Reshaping a minibinder against an Actinomycetes sensor histidine kinase

The binder covers a surface of this kinase where the exposed edge of a beta sheet runs alongside a helix. The edge strand offers backbone hydrogen bonds, and the helix presents a largely nonpolar face with charged residues toward its ends.

Target sequence: MPRVNLGYETALYFCVTEALANAAKHASATRVDVRVHVDGPWVVAEVEDDGVGGAHLGKGTGLAGLDRRLAGLGGHLTVTSPQGGPTVIRAEVPCVS

Starting binder, 73 residues: PPPEADPFFEMTIDIELLLQAARAKTPEERARILEELASRFRVSSRGGPDAGERRRNFEGFLEQVVRDLAARR

Computed backbone of the complex, before any changes:
């Protein structure tokens, strides 16, 4: 397998891509930490940046689109982004292939 | 269900390096910066699968992210 081709791995990489774009363009972040782990029947990706916060699941955002994509896979997206940071984006996807 | 919440990989991505890769003037410069970014990828010894394959897949992912950032501006 020369590239990621599992549905949940693709969704998690898509989550990371969106989080990186937000951190680079909007948060004045210098660093992004990504952790991926298994929690029971879930694969969980947590993406944290050291920026100024303010990200949200508002309509018309890329995060809203990601949330709908994850929901189609039986997962969901949580965004915690207080003023002053940090921003944490958590994606959960079922391990079922 | 009782969870076994083991992280199986972590990585730290330096945003300044990522932006430098997106602004790189030559493919050779971009490749060098991407290799430095990839060197910061860590796989937990408890993570299981082939760490080498995971690193290569992540390098391809980073290259795509950099191309997308460069194309947007």
């Amino acid at each position: 397998m020369p590239r990621v081709n599992l549905g949940y791995e693709t969704a998690l990489y898509f989550c990371v891509t969106e989080a990186l774009a937000n951190a680079a363009k909007h948060a004045s972040a210098t660093r992004v930490d990504v952790r991926v782990h298994v929690d029971g029947p879930w694969v969980v990706a947590e993406v944290e940046d050291d920026g100024v916060g303010g990200a949200h699941l508002g309509k018309g955002t890329g995060l809203a689109g990601l949330d709908r994509r994850l929901a189609g896979l039986g997962g969901h997206l949580t965004v915690t982004s207080p003023q002053g940071g940090p921003t944490v984006i958590r994606a959960e996807v079922p391990c079922v292939s | 269900p009782p969870p076994e919440a083991d992280p199986f990989f972590e990585m730290t991505i330096d945003i300044e390096l990522l932006l430098q890769a997106a602004r790189a003037k030559t493919p050779e410069e971009r490749a060098r910066i991407l290799e430095e970014l990839a060197s910061r990828f860590r796989v937990s010894s408890r993570g299981g699968p082939d760490a080498g394959e995971r690193r290569r897949n992540f390098e391809g992912f980073l290259e795509q992210v950099v191309r997308d950032l460069a194309a947007r501006r």

The binder's first strand pairs with the target's edge strand between Thr30 and Val36, while its third helix lies along the target's helix from Tyr13 to Lys25. Each step mutates the running best, which is initially the starting binder. All structures and changes in binding described here are computed predictions, not measurements.

Step 1. Binder Phe9 goes to Ser and Met11 to Phe. The original residues rest on target Val36 and Val34, respectively, and hydrogen-bond to their backbones. The result is predicted to be a poorer binder than the running best and is dropped. No reliable placement emerges for it. Removing one ring and adding another may upset the fit along the strand, but the two effects cannot be separated.

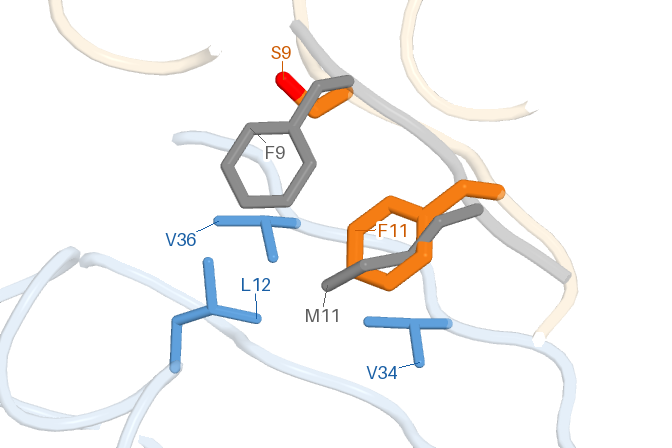
Binder Phe9 to Ser and Met11 to Phe near target Leu12, Val34 and Val36, with old side chains gray, new ones orange and target residues blue. Only one of the repeated predictions is pictured each time, with dashes for its possible hydrogen bonds; the text goes by what most predictions agree on, which may be fewer bonds.

Step 2. Binder Phe61, which lies against Tyr13 and Val16 on the target's helix, becomes Val. This mutation is predicted to be an improvement and becomes the running best. Val61 touches target Tyr13 and Thr17. Elsewhere, binder Arg54 gains a salt bridge to target Glu9, Asn57 meets target Tyr13, and Gln64 meets target Thr17. The smaller side chain probably lets the two helices settle together along more of their length.

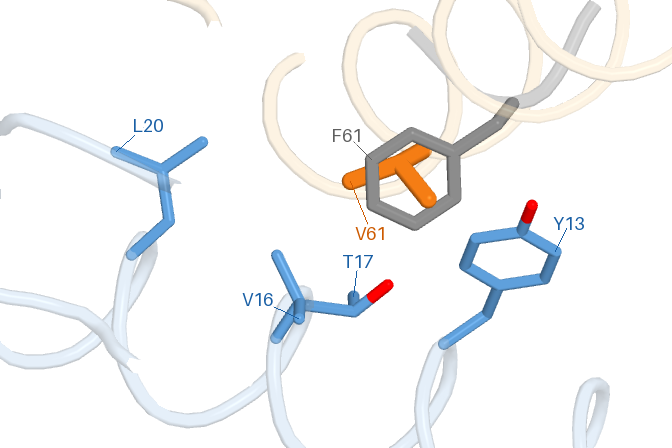
Binder Phe61 to Val beside target Tyr13, Val16, Thr17 and Leu20.

Step 3. Binder Asp14 goes to Met and Leu62 to Phe; the old residues only graze target Thr30 and Leu20, respectively. The predicted affinity trails that of the running best by a wide margin, so neither mutation is kept. The model cannot place this variant with confidence, and such faint original contacts do not explain why. A disturbance of the binder's own fold is one possibility.

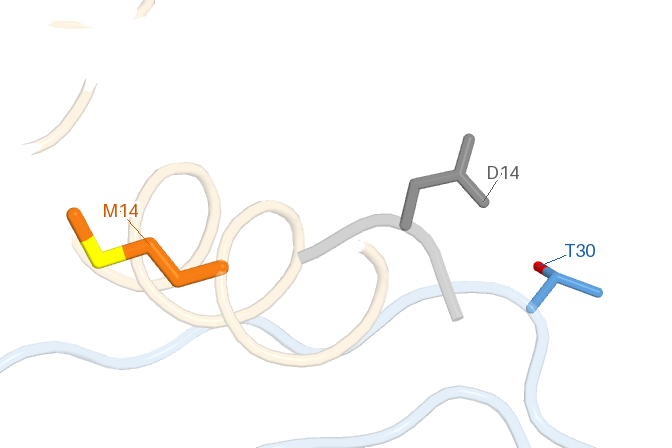
Binder Asp14 to Met near target Thr30, with the variant laid onto the earlier design's pose.

Step 4. The binder's third helix takes Asp50 to Gly, Arg54 to Thr, Val61 to Phe and Leu69 to Ile. Asp50 and Arg54 form salt bridges with target Arg3 and Glu9, Val61 touches target Tyr13 and Thr17, and Leu69 touches target Ala24 and Lys25. The model expects a far poorer binder, and the set is discarded. Both bridges vanish, Phe61 returns to target Tyr13 and Val16, and Ile69 shifts to target Leu20. Binder Asp68 gains a hydrogen bond to target Tyr13, but Asn57 and Gln64 lose their packing. Lost charge pairs and restored bulk could both contribute.

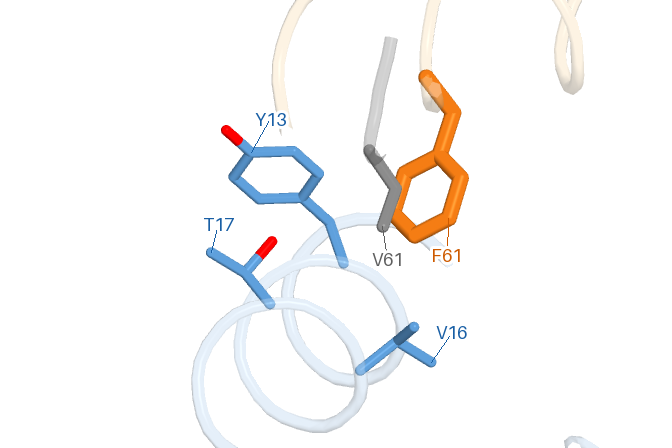
Binder Val61 to Phe beside target Tyr13, Val16 and Thr17.

Step 5. Binder Ile13 goes to Leu and Val65 to Glu. Ile13 contacts target Leu20 and Val34 and bonds to the Val32 backbone, while Val65 sits on target Thr17, Leu20 and Ala21. The pair is predicted to be a large setback and is dropped. Leu13 loses Val34, Glu65 retains only Ala21, and binder Val61 and Gln64 both leave target Thr17. A carboxylate probably suits this nonpolar patch badly, though Leu13 may share the blame.

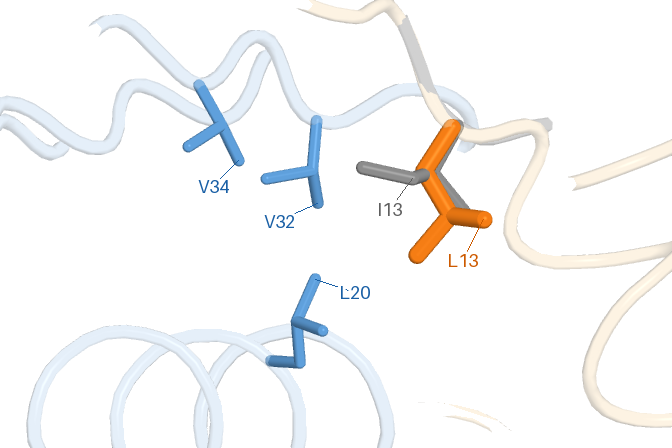
Binder Ile13 to Leu among target Leu20, Val32 and Val34.

Step 6. Binder Asn57, which rests against target Tyr13 and hydrogen-bonds to it, becomes Arg. The computed affinity roughly equals that of the running best, which stays in place. Arg57 still lies on Tyr13, reaches target Leu6 and forms a salt bridge with target Glu9, but gives up the hydrogen bond. The gains and the loss seem to cancel.

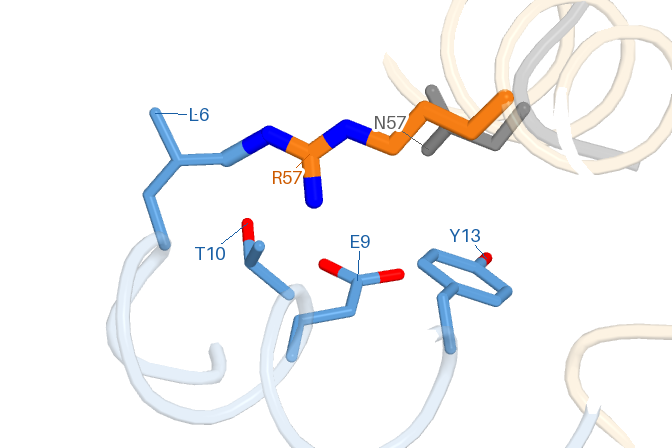
Binder Asn57 to Arg near target Leu6, Glu9, Thr10 and Tyr13.

Step 7. Binder Phe9 goes to Asn. In the running best, its ring contacts target Tyr13 and Val36, and its backbone pairs with Val36. The variant is predicted to bind more weakly and is set aside. Asn9 keeps the backbone pairing and hydrogen-bonds to target Tyr8, but the ring's packing is gone, as is the bridge from binder Arg54 to target Glu9. A polar contact appears to be a poor substitute for a ring spanning the target's strand and helix.

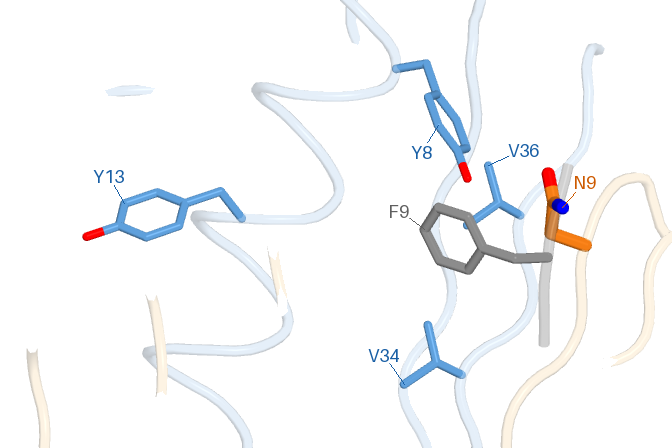
Binder Phe9 to Asn among target Tyr8, Tyr13, Val34 and Val36.

Step 8. The binder takes Ala5 to Ser, Phe9 to Tyr, Leu19 to Pro and Phe58 to Met. Ala5 and Leu19 just brush target His37 and Ala24, both rings contact target Tyr13 and Val36, and Phe58 also reaches target Val34. The combination is a predicted setback and is not kept. Tyr9 holds Val36 but loses Tyr13, Met58 rests only on target Val16, and Ser5 and Pro19 make no lasting contact. Thinner packing around target Tyr13 may be responsible, as may a proline within the binder's first helix.

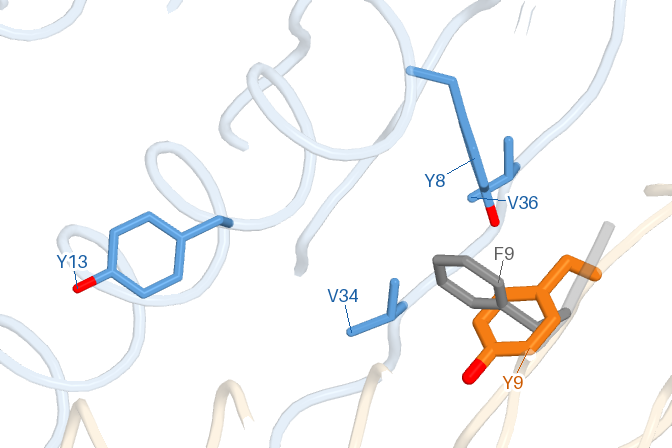
Binder Phe9 to Tyr among target Tyr8, Tyr13, Val34 and Val36.

Step 9. Binder Glu53, in slight contact with target Arg3, goes to Asp, and Val61, on target Tyr13 and Thr17, goes to Ile. The predicted affinity trails that of the running best, which is retained. Asp53 finds no stable partner, and binder Arg54 loses target Glu9. Ile61 trades Thr17 for Val16, recreating the contacts of the original Phe. Even a little extra bulk may shift the helix, although Asp53 could also matter.

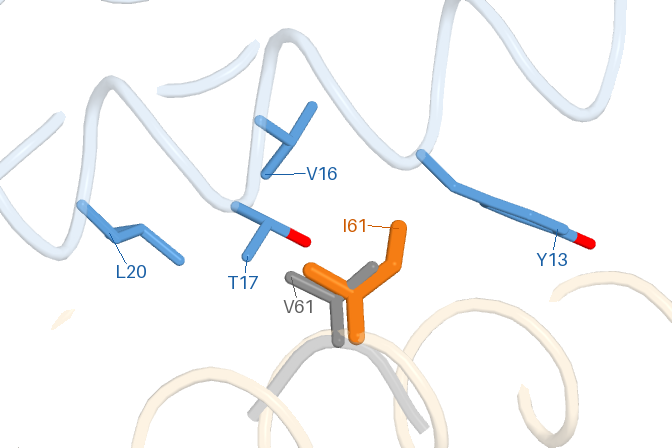
Binder Val61 to Ile beside target Tyr13, Val16, Thr17 and Leu20.

Step 10. The binder takes Glu10 to Ile, Ile15 to Val, Asp50 to Ser and Gln64 to Pro. Glu10 lies against target Arg35, Asp50 pairs with target Arg3, and Gln64 touches target Thr17. Ile15 nestles among target Ala24 and Ala29 through Val32. The variant is modelled as a much poorer binder and is dropped. Ile10 hardly reaches the target, Val15 loses Ala24 and Val32, and Ser50 and Pro64 lose their partners. Binder Arg54, Asn57 and Val61 also shed contacts, which would fit proline distorting the helix, though no mutation is isolated.

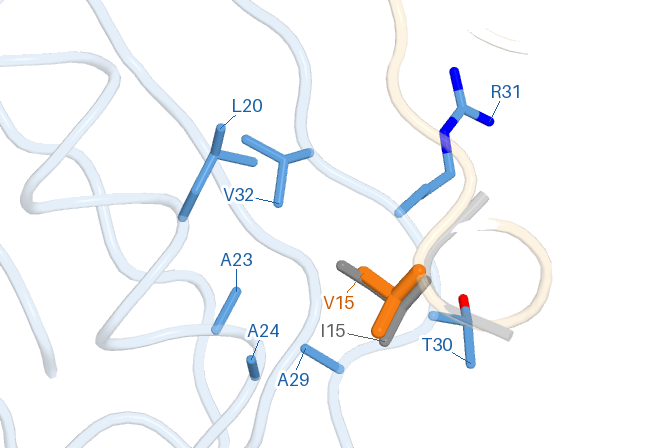
Binder Ile15 to Val near target Ala24, Ala29, Thr30, Arg31 and Val32.

Step 11. The binder takes Asp6 to Asn, Pro7 to Ser, Phe8 to Leu and Asn57 to Arg. Asp6 and Pro7 skim the target's strand around His37, Phe8 contacts target Met1, Val36 and Val38, and Asn57 bonds to target Tyr13. The set is predicted to be an improvement, and all four mutations enter the running best. Asn6 forms backbone hydrogen bonds with target Val38, Ser7 stays peripheral, and Leu8 keeps Val36 and Val38. Arg57 lies on Tyr13 and bonds to target Thr10. Since Arg57 alone made little difference, the extended strand pairing is a plausible source of the gain, but it cannot be credited to one mutation.

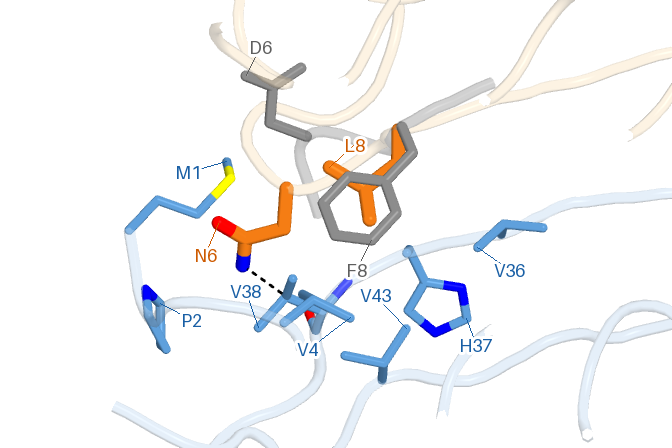
Binder Phe8 to Leu and Asp6 to Asn near target Met1, Val36, His37 and Val38.

Step 12. Binder Met11, which rests on target Val34, goes to Glu, and Ile15, tucked among target Ala24 and Ala29 through Val32, goes to Ala. The expected affinity falls below that of the running best, and both are discarded. Glu11 keeps only its backbone bond to Val34, and Ala15 keeps only Ala29 and Thr30. The binder shifts, bringing its Leu8 and Phe9 onto target Tyr8 and taking its Ile13 off target Leu20. Backbone pairing seems to need nonpolar side chains to hold the strand in place.

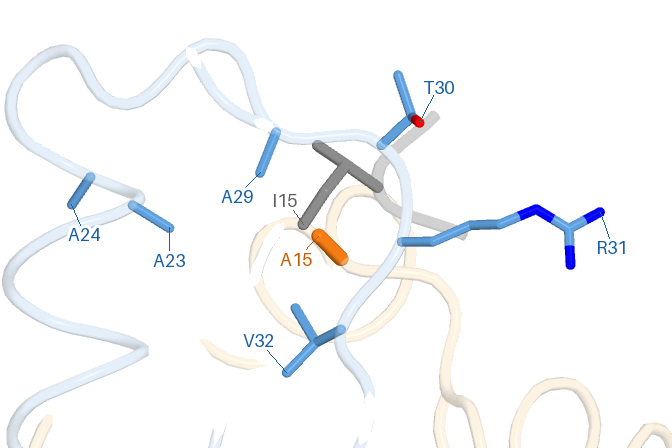
Binder Ile15 to Ala near target Ala24, Ala29, Thr30, Arg31 and Val32.

Step 13. Binder Val61, still against target Tyr13 and Thr17, becomes Tyr. This is predicted to be a far poorer binder, so Val stays. Tyr61 keeps both contacts and adds target Phe14. However, binder Arg57 leaves target Thr10 and Tyr13 for Glu9, and binder Phe58 loses target Val36. As with Phe61, a large ring probably props the helices apart at its neighbors' expense.

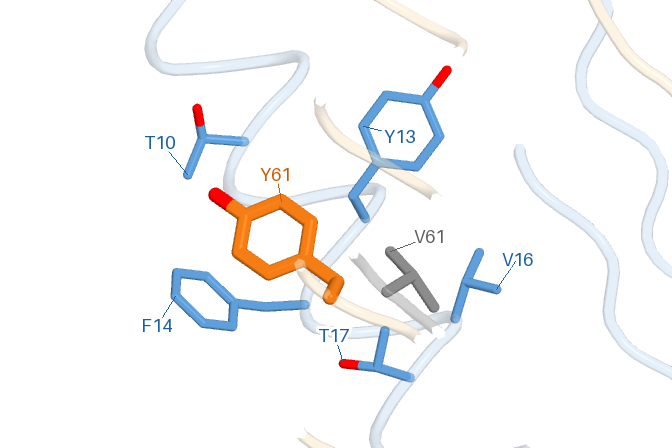
Binder Val61 to Tyr beside target Thr10, Tyr13, Phe14, Val16 and Thr17.

Step 14. The binder takes Glu10 to Asp, Ile13 to Arg, Val65 to Ala and Arg72 to Tyr. Glu10 grazes target Val34 and Arg35, Ile13 and Val65 both contact target Leu20, and Arg72 lies against the similarly charged target Lys25. The model predicts a severe setback, and nothing is carried forward. It finds no dependable binding arrangement. Adding a charge and removing packing around Leu20 could outweigh any relief of repulsion at Lys25, but the individual effects are unknown.

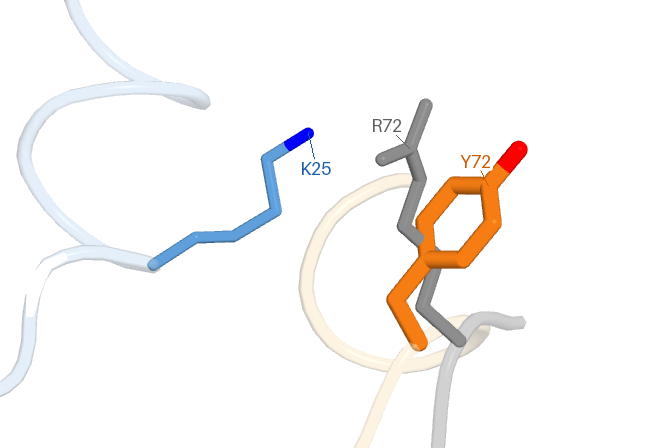
Binder Arg72 to Tyr near target Lys25, with the variant laid onto the earlier design's pose.

Step 15. Binder Glu10 goes to Ser and Leu62 to Arg. Glu10 makes only light contact with target Val34 and Arg35, as does Leu62 with target Leu20. The predicted affinity lags far behind that of the running best, and the pair is dropped. The variant's position on the target is uncertain, and the old contacts offer little explanation. Both variants that replace Leu62 behave this way, hinting at a structural role, though each carries another mutation.

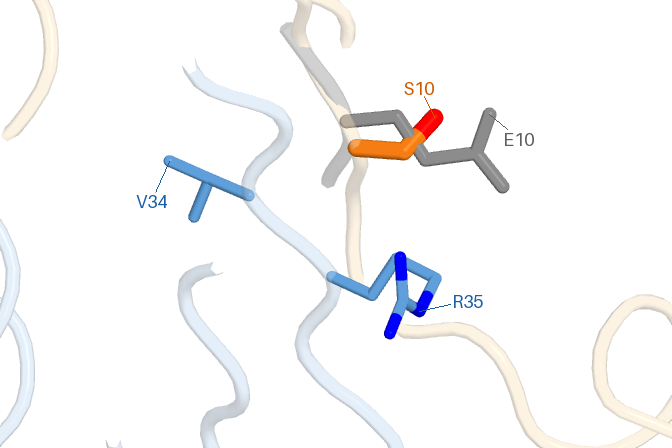
Binder Glu10 to Ser near target Val34 and Arg35.

Step 16. Binder Glu4, a loop residue with no lasting target contact, becomes Arg. The model puts this variant on par with the running best, so Glu4 remains. Arg4 comes near the positive charge of target Arg35, yet at little apparent cost, perhaps because an exposed loop can move away.

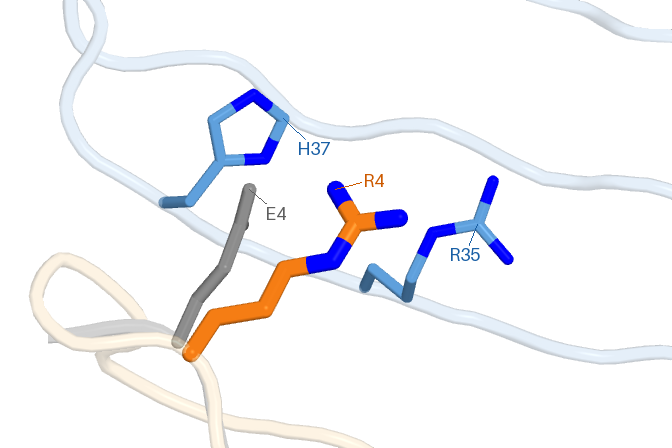
Binder Glu4 to Arg near target Arg35 and His37.

Step 17. Binder Met11, which rests on target Val34 and pairs with its backbone, goes to Ile, and Glu53, which has no stable target partner, goes to Arg. The pair is a predicted improvement and becomes the running best. Ile11 preserves both interactions, while Arg53 lies on target Leu6 and forms a salt bridge with target Glu9. Binder Phe9 regains target Tyr13, and Phe58 moves from target Tyr13 and Val36 to Val34. Ile is well suited to strands and Arg complements the acidic Glu9, so either or both may help.

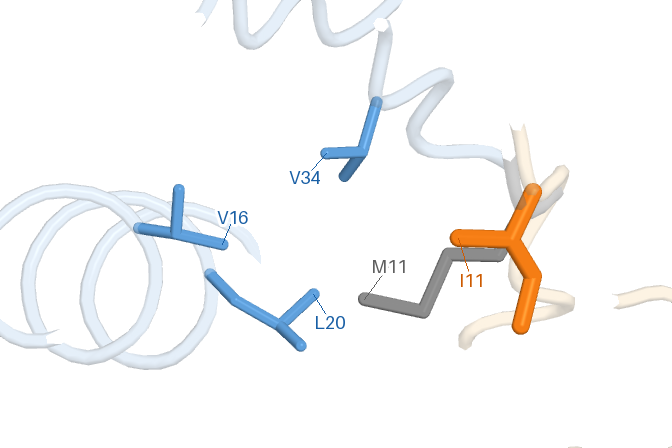
Binder Met11 to Ile among target Val16, Leu20 and Val34.

The best design overall carries Asp6 to Asn, Pro7 to Ser, Phe8 to Leu, Met11 to Ile, Glu53 to Arg, Asn57 to Arg and Phe61 to Val. It is predicted to bind far better than the starting binder, with a confidently modelled interface.

Final binder: PPPEANSLFEITIDIELLLQAARAKTPEERARILEELASRFRVSSRGGPDAGRRRRRFEGVLEQVVRDLAARR

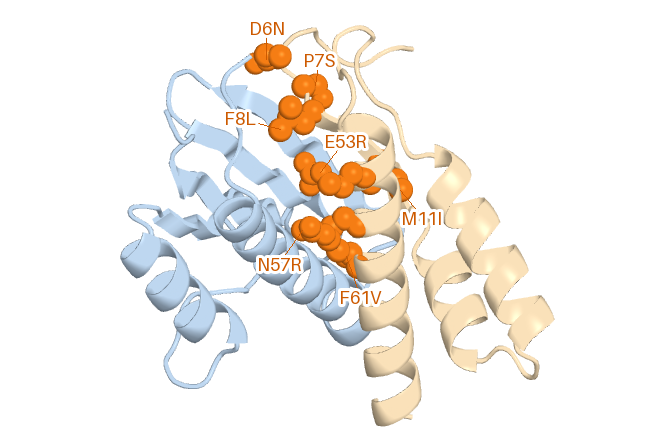
The whole final complex, with the target pale blue, the binder pale orange and side chains that differ from the start as orange spheres.

Against this target, the predictions favor a binder strand that pairs with the exposed edge from target Thr30 through Val38. Its nonpolar side chains should cover the target's valines and nearby helix: Leu8 on Val36 and Val38, Phe9 between Tyr13 and Val36, Ile11 on Val34, Ile13 on Leu20, and Ile15 between Ala24 and Val32.

On the binder's helix, they favor a compact Val61 against target Tyr13 and Thr17, flanked by nonpolar Phe58, Val65 and Leu69. Binder Arg53 and Arg54 supply positive charge opposite target Glu9, although step 6 suggests that an added salt bridge is no guarantee of a gain.

The predictions argue most directly against a ring at binder position 61 and a small polar residue at position 9. Less certainly, because these mutations come in groups, they discourage charges at binder positions 11, 13 and 65, shrinking Ile15, replacing Leu62, and placing proline inside the binder's helices.